The target is a virulence factor from Escherichia coli, possibly a single domain of it.

Target sequence: MYAIVFKLNHQALTLHHGFGASAQMYNEIGPVLSHYGFMCYQDGVYFGNVPHADAVSCVLAVMDLAKHHPRFGSFVEDVRMLRIEDDNDLMPAVKKAAE

Starting nanobody, numbered sequentially along the chain: QVQLVESGGGLVQPGRSLRLSCAASGYTFSDYAFAWYRQAPGKQRELVASISILSATIYADSVKGRFTISRDNGKNTVYLQMNSLKPEDTAVYYCNVVGHDYWGQGTQVTVSS

Predicted starting complex, target first:
């Protein structure tokens, strides 16, 4: 399974475009990535939702994101493609500890 | 259901050109990205070129400057212009919908004296 993770420059976005600019940008990013089969887990973290989303999908999705939204390219600090071999649910551990 | 049909393969001499076409049906073509892969006998299938929904392109290093991928959303067709062909380009060429298990039947390209 592949994931796309990125970090926005929130300080620069706020300075140049005001409070809420980061939230606006995340709202613009989600639809672009969804066309490539990446679903938002949380802001800046998108999981490939099908066994077919691969390394090519990640690269093309990010290229289209930057092309469709030039401000993404200007304010993104880091973008990574992660190949996830294991995805384990840790909520049982949290629940156990909170008993 | 998506159907992909490749065409334009053939036997050509080194240095010549071919244009491959991939006709797509049964899908909203403009919502998808496409790729060309190739497979030579005894080798694994490898990426040749890909084109995004917004026409951004990626090429394998071995074909950069010689091959050009393009798309025509009005004709539901993806193209691969192959210039300066070399014997190493000999393979079956497959069209694929990126991020999906939809493949064409392949078209043979043979580059030989």
């Amino acid at each position: 399974m592949y994931a796309i993770v990125f970090k926005l420059n929130h300080q620069a976005l706020t300075l140049h475009h005001g409070f809420g600019a980061s939230a606006q940008m995340y709202n613009e990013i989600g639809p672009v990535l969804s066309h490539y089969g990446f679903m938002c887990y949380q802001d800046g973290v998108y999981f490939g939702n099908v066994p077919h989303a691969d390394a090519v999908s990640c690269v093309l999705a990010v290229m289209d994101l930057a092309k469709h939204h030039p401000r993404f390219g200007s304010f993104v600090e880091d973008v990574r493609m992660l190949r996830i071999e294991d995805d384990n649910d840790l909520m049982p551990a949290v629940k156990k500890a909170a008993e | 259901q998506v159907q992909l049909v490749e065409s334009g393969g053939g036997l050509v001499q080194p240095g010549r050109s071919l244009r491959l076409s991939c006709a797509a049906s049964g899908y909203t073509f403009s919502d998808y990205a496409f790729a060309w892969y190739r497979q030579a006998p005894g080798k694994q299938r490898e990426l040749v070129a890909s084109i995004s929904i917004l026409s951004a392109t990626i090429y394998a290093d071995s074909v950069k400057g010689r091959f050009t991928i393009s798309r025509d959303n009005g004709k539901n067709t993806v193209y691969l212009q192959m210039n300066s062909l070399k014997p190493e380009d000999t393979a079956v060429y497959y069209c694929n919908v990126v991020g999906h298990d939809y493949w064409g039947q392949g078209t043979q390209v043979t580059v030989s004296s």

The structures here are predicted, and every statement about binding is inferred from them rather than measured.

## Design 1: S55N

The first replacement, S55N, falls in the nanobody's CDR2 loop, where the serine only grazes the target's K67. The prediction comes out about level, so the starting sequence remains the working design. The asparagine finds no lasting partner, and the serine probably had little to lose.

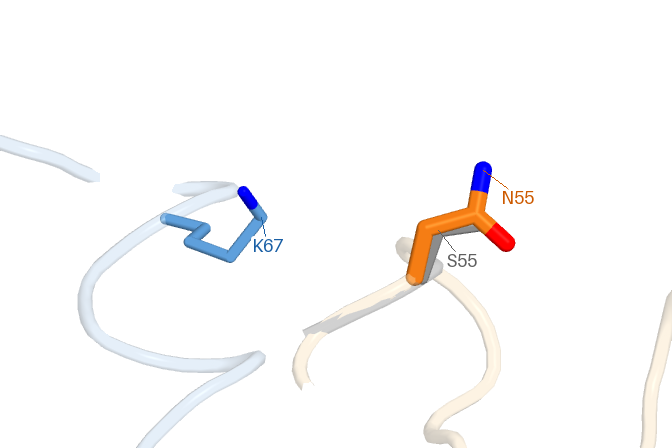
S55N near the target's K67, with the old side chain in gray, the new one in orange and target residues in blue. In every panel, a dashed line is a polar contact in that particular model; the text goes by what most predictions agree on, which may be fewer bonds.

## Design 2: V98T

V98T alters a CDR3 valine that rests against the target's V56, S57 and L60. It is expected to reduce affinity and is dropped. Threonine keeps V56 and L60 but loses S57. The two side chains are similar in shape, so the likely cost is putting a hydroxyl against a largely hydrophobic patch.

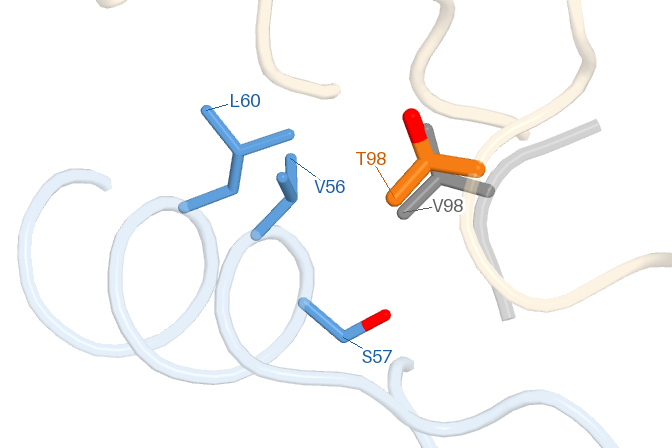
V98T with the target's V56, S57 and L60.

## Design 3: S50Y and S52L

S50Y and S52L replace two CDR2 serines. S50 brushes the target's V56 and L60, while S52 sits against L60 and hydrogen bonds to D64. This design comes out far behind in the prediction, which cannot place the nanobody reliably. Both new side chains are bulkier and leucine cannot make the hydrogen bond, so either could be responsible.

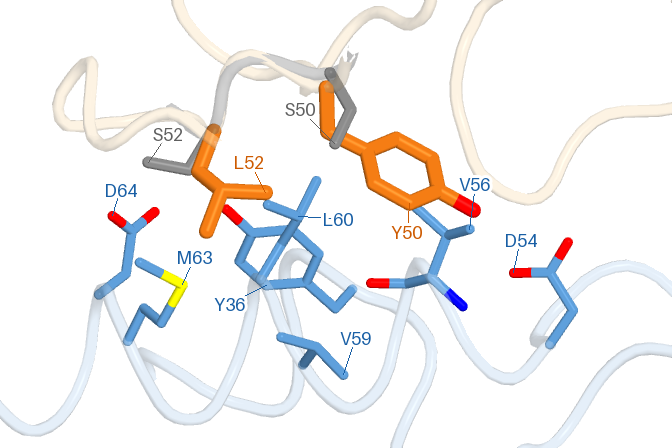
S50Y and S52L overlaid on the working design's pose, with target residues including V56, L60 and D64.

## Design 4: S52E

S52E changes only the serine that touches the target's L60 and bonds to D64. A large reduction in affinity is expected, and the binding orientation becomes uncertain. Glutamate would bring extra length and a negative charge up to an aspartate, plausibly trading a hydrogen bond for crowding and repulsion.

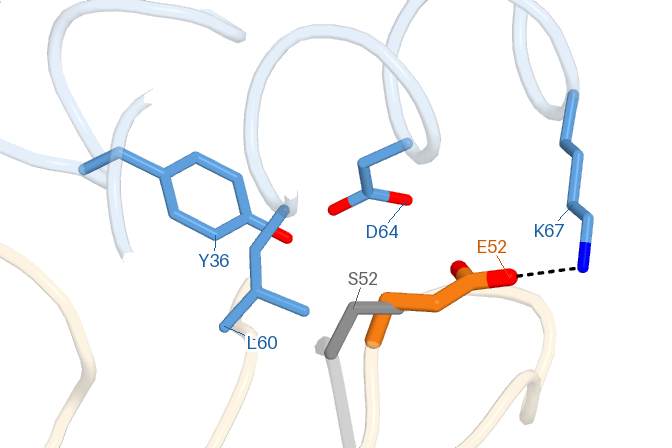
S52E among the target's Y36, L60, D64 and K67.

## Design 5: S52V and T57I

S52V again replaces the partner of the target's L60 and D64, while T57I changes a CDR2 threonine that skims M63. The pair falls far behind in the prediction, with no dependable arrangement of the complex. Valine's lack of a hydroxyl for D64 is a reasonable suspect, though T57I may contribute.

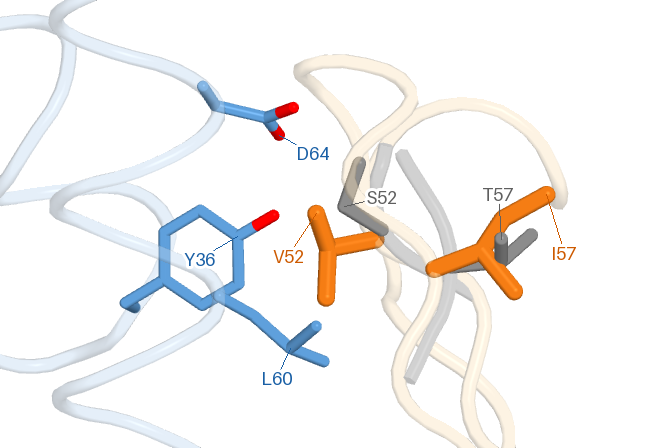
S52V and T57I overlaid on the working design's pose, with the target's Y36, L60 and D64.

## Design 6: I51F and L54I

I51F and L54I both lie in CDR2. I51 has only slight contact with the target's L60. L54 leans on D64 and H68, and its backbone hydrogen bonds to D64 and K67. Together the replacements are expected to reduce affinity sharply, and no trustworthy complex emerges. A large ring at 51 or branching near the backbone at 54 might distort the loop.

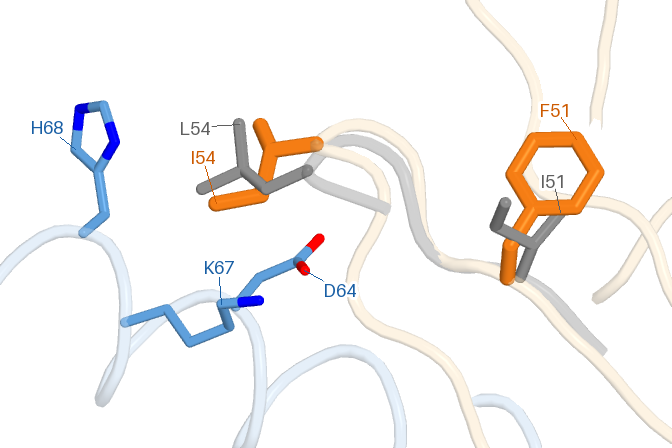
I51F and L54I with the target's D64, K67 and H68.

## Design 7: T57S

T57S trims the threonine that skims the target's M63. Expected affinity hardly moves, and the working design stays as it is. Serine keeps the same faint contact, suggesting that the missing methyl group does little for binding.

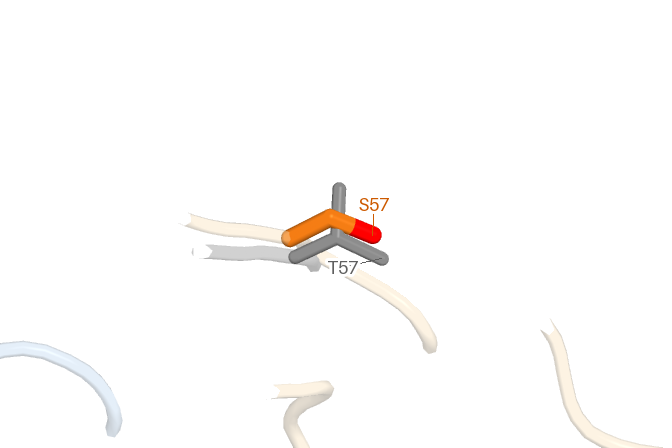
T57S, with no target residue close enough to be drawn.

## Design 8: A56K and G99N

A56K lengthens a CDR2 alanine that touches the target's M63. G99N adds a side chain in CDR3, where glycine lightly meets the target's H52, A53 and S57. The design comes out behind in the prediction and is set aside.

The lysine reaches the target's M63 and K67. The asparagine lies against Y36, V50 and A53, hydrogen bonding to S57 and the backbone of Y36. These added contacts do not explain the loss. Repulsion between the new lysine and K67 might, but neither replacement is tested alone.

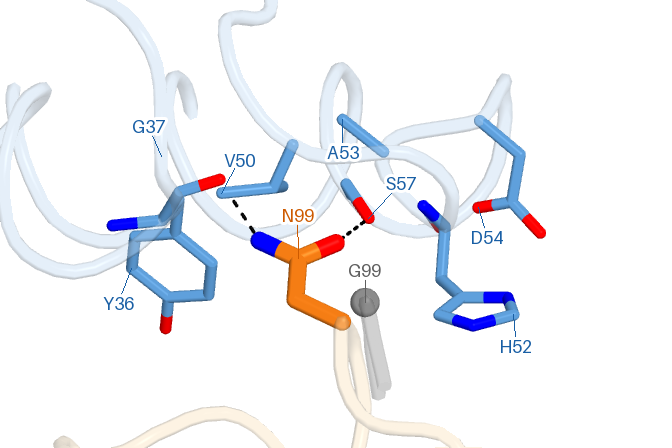
G99N with target residues including Y36, V50, A53 and S57.

## Design 9: L54A and D101L

L54A shortens the leucine beside the target's D64 and H68, and D101L replaces a CDR3 aspartate that touches the target's H52. The pair is expected to reduce affinity and is not kept. Alanine preserves the leucine's contacts, including the backbone bonds to D64 and K67, while L101 has no stable partner. Less buried surface at 54 or the lost contact at 101 could account for the result.

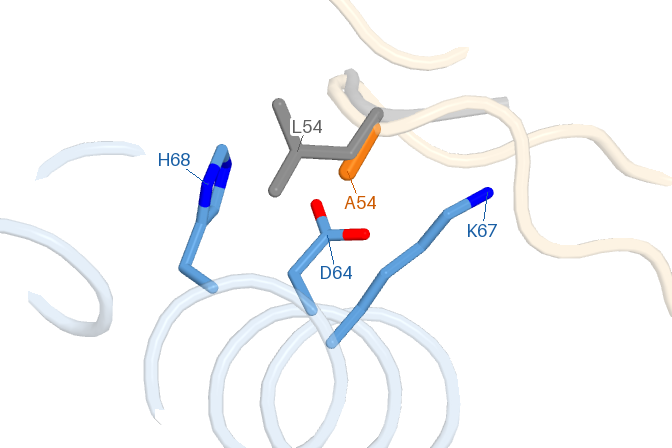
L54A with the target's D64, K67 and H68.

## Design 10: I58M and D101S

I58M changes a CDR2 isoleucine nestled against the target's V59, L60 and M63, and D101S shortens the aspartate beside H52. In the prediction, this design roughly ties with the working design, which stays. Methionine retains only V59, and serine just grazes H52. The thinner contacts do not explain why the outcome holds steady.

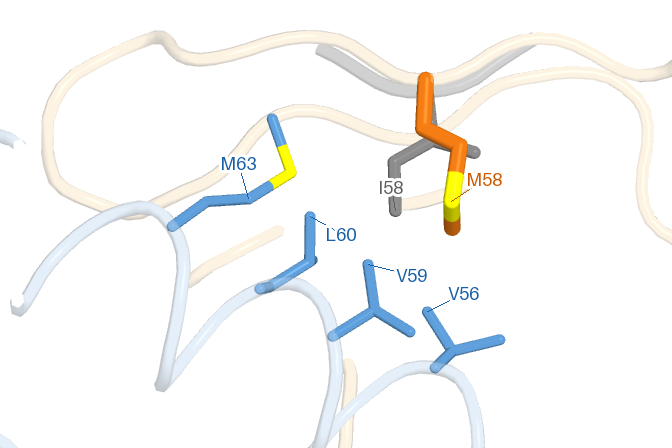
I58M with the target's V56, V59, L60 and M63.

## Design 11: A33V

A33V enlarges a CDR1 alanine that sits against the target's Y36. Affinity is expected to drop steeply, and the nanobody no longer has a convincing placement. Valine adds only two methyl groups, which suggests very little spare room here.

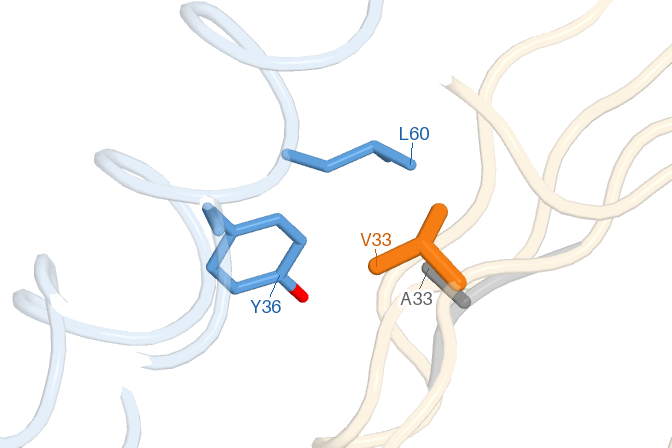
A33V overlaid on the working design's pose, with the target's Y36 and L60.

## Design 12: A56L and I58L

A56L and I58L put leucines at two CDR2 positions. A56 touches the target's M63, and I58 meets V59, L60 and M63. The pair comes out ahead in the prediction, and both replacements enter the working design.

L58 keeps the isoleucine's partners, while L56 extends across M63 to K67. Leucine can cover methionine and the hydrocarbon part of lysine without adding the charge that A56K brought. That is a plausible source of the gain, though a better fit at 58 could matter too.

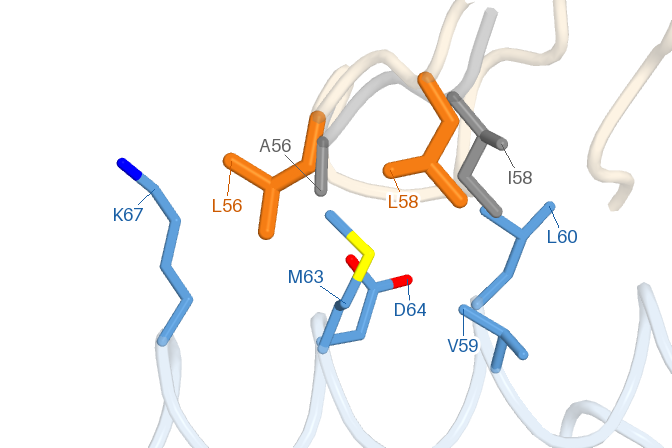
A56L and I58L with the target's V59, L60, M63, D64 and K67.

## Design 13: A33W and L58S

A33W replaces the alanine against the target's Y36, and L58S replaces the leucine against V59, L60 and M63. The result lands far behind the working design in the prediction, with its binding mode unresolved. Tryptophan probably overfills a site where even valine fares badly, and serine would also give up hydrophobic contact at 58.

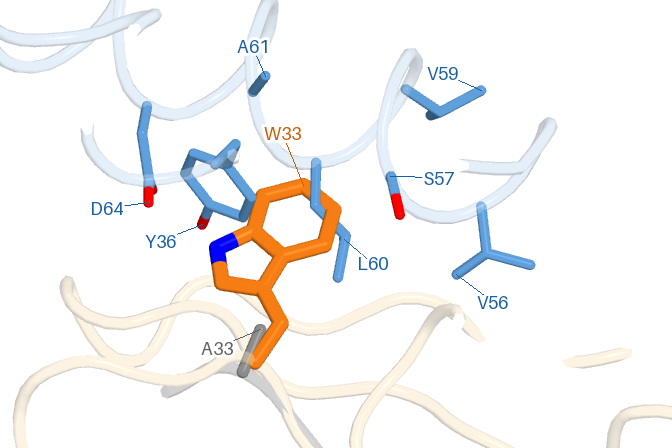
A33W overlaid on the working design's pose, with target residues including Y36, S57 and L60.

## Design 14: L56T and D101E

L56T changes the leucine spanning the target's M63 and K67, while D101E lengthens the aspartate beside H52. They are expected to reduce affinity greatly and are discarded.

Threonine keeps M63 and gains a hydrogen bond to D64, but loses K67. E101 makes no persistent contact, and the nanobody's H100 meets H52 instead. Elsewhere, the nanobody's I53 loses its backbone bond to D64, L54 its packing against K67, and L58 its contact with V59. The new hydrogen bond apparently cannot offset this wider loosening, which either replacement might cause.

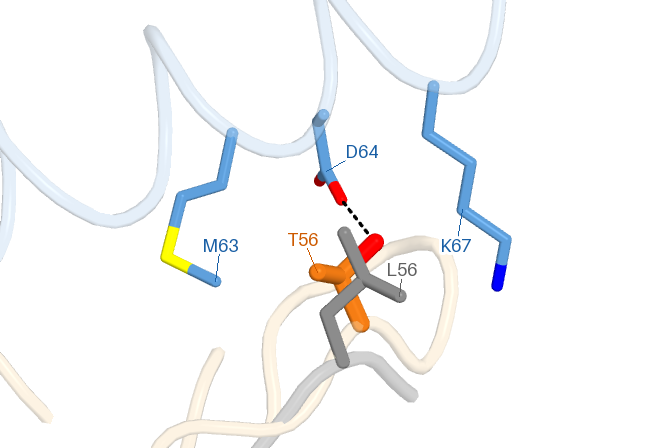
L56T with the target's M63, D64 and K67.

## Design 15: D101S

D101S now appears alone, replacing the aspartate that touches the target's H52. Expected affinity is essentially unchanged, so D101 stays. Serine also rests against H52, implying that this contact does not need a negative charge.

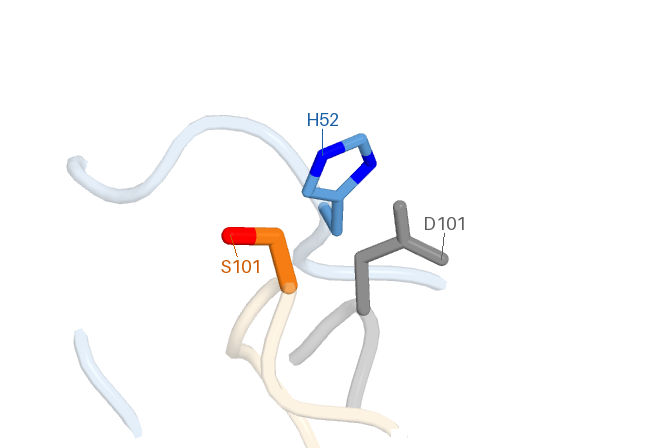
D101S beside the target's H52.

## Design 16: G99S

G99S replaces the CDR3 glycine, whose backbone hydrogen bonds to the target's S57 in the working design. It is expected to enhance affinity and is carried forward. Serine bonds to S57, lies against Y36 and adds a hydrogen bond to the Y36 backbone. A small polar side chain seems well suited to bridging these residues. Asparagine made similar bonds in design 8, where its greater size or the accompanying A56K may have outweighed them.

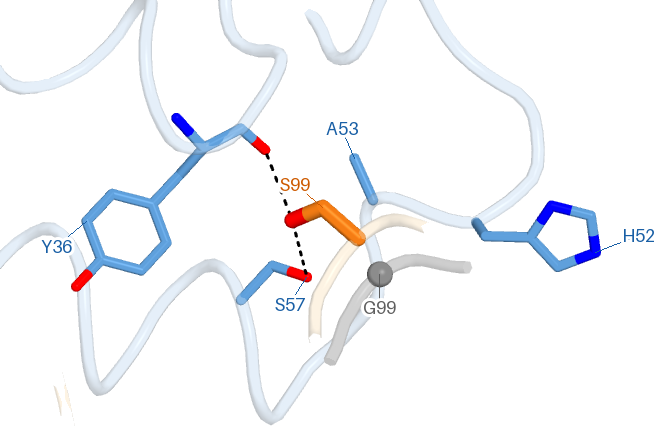
G99S with the target's Y36, H52, A53 and S57.

## Design 17: A33L and S52T

A33L enlarges the alanine against the target's Y36, and S52T adds a methyl group to the serine that meets L60 and D64. The prediction puts this design far behind and gives no reliable docking position. Crowding at 33 would match the earlier results. Threonine keeps a hydroxyl, but its own effect cannot be separated from the leucine's.

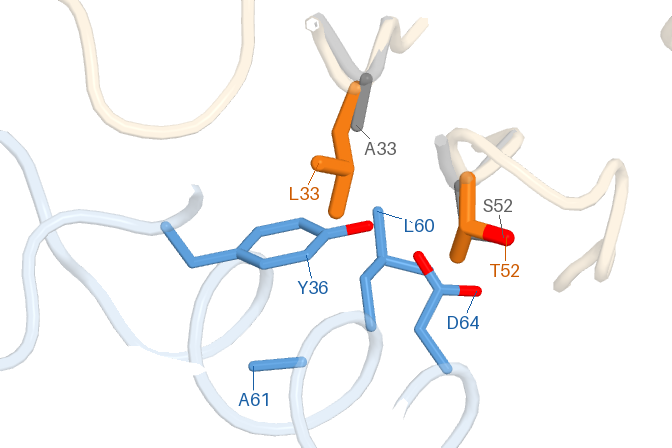
A33L and S52T overlaid on the working design's pose, with the target's Y36, L60, A61 and D64.

## What this target wants

Design 16 is the best overall, carrying A56L, I58L and G99S. It comes out far ahead of the start in the prediction, and its interface is modelled with confidence.

Final sequence: QVQLVESGGGLVQPGRSLRLSCAASGYTFSDYAFAWYRQAPGKQRELVASISILSLTLYADSVKGRFTISRDNGKNTVYLQMNSLKPEDTAVYYCNVVSHDYWGQGTQVTVSS

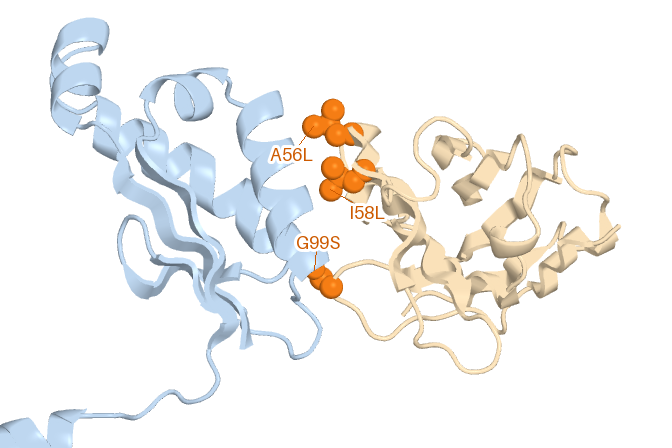
The final complex, with the target in pale blue, the nanobody in pale orange and side chains that differ from the start as orange spheres.

The predictions favor hydrophobic side chains along the target helix running from V56 to H68. The nanobody's L56 and L58 cover V59, L60, M63 and K67, while V98 meets V56, S57 and L60, and framework L47 also touches V56. The nanobody's I53 and L54, lying against H35, Y36, K67 and H68 between them, both bond to D64 through their backbones.

Small residues are favored at three nanobody positions: alanine at 33 against Y36, serine at 52 to bond with D64, and serine at 99 to bridge Y36 and S57. Positions 55, 57 and 101 tolerate some small polar alternatives with little predicted change.

The predictions argue against extra bulk at 33, negative charge at 52 and a polar group at 98. Lysine or threonine at 56 and any other replacement at 52 also look risky, although that evidence comes only from paired changes.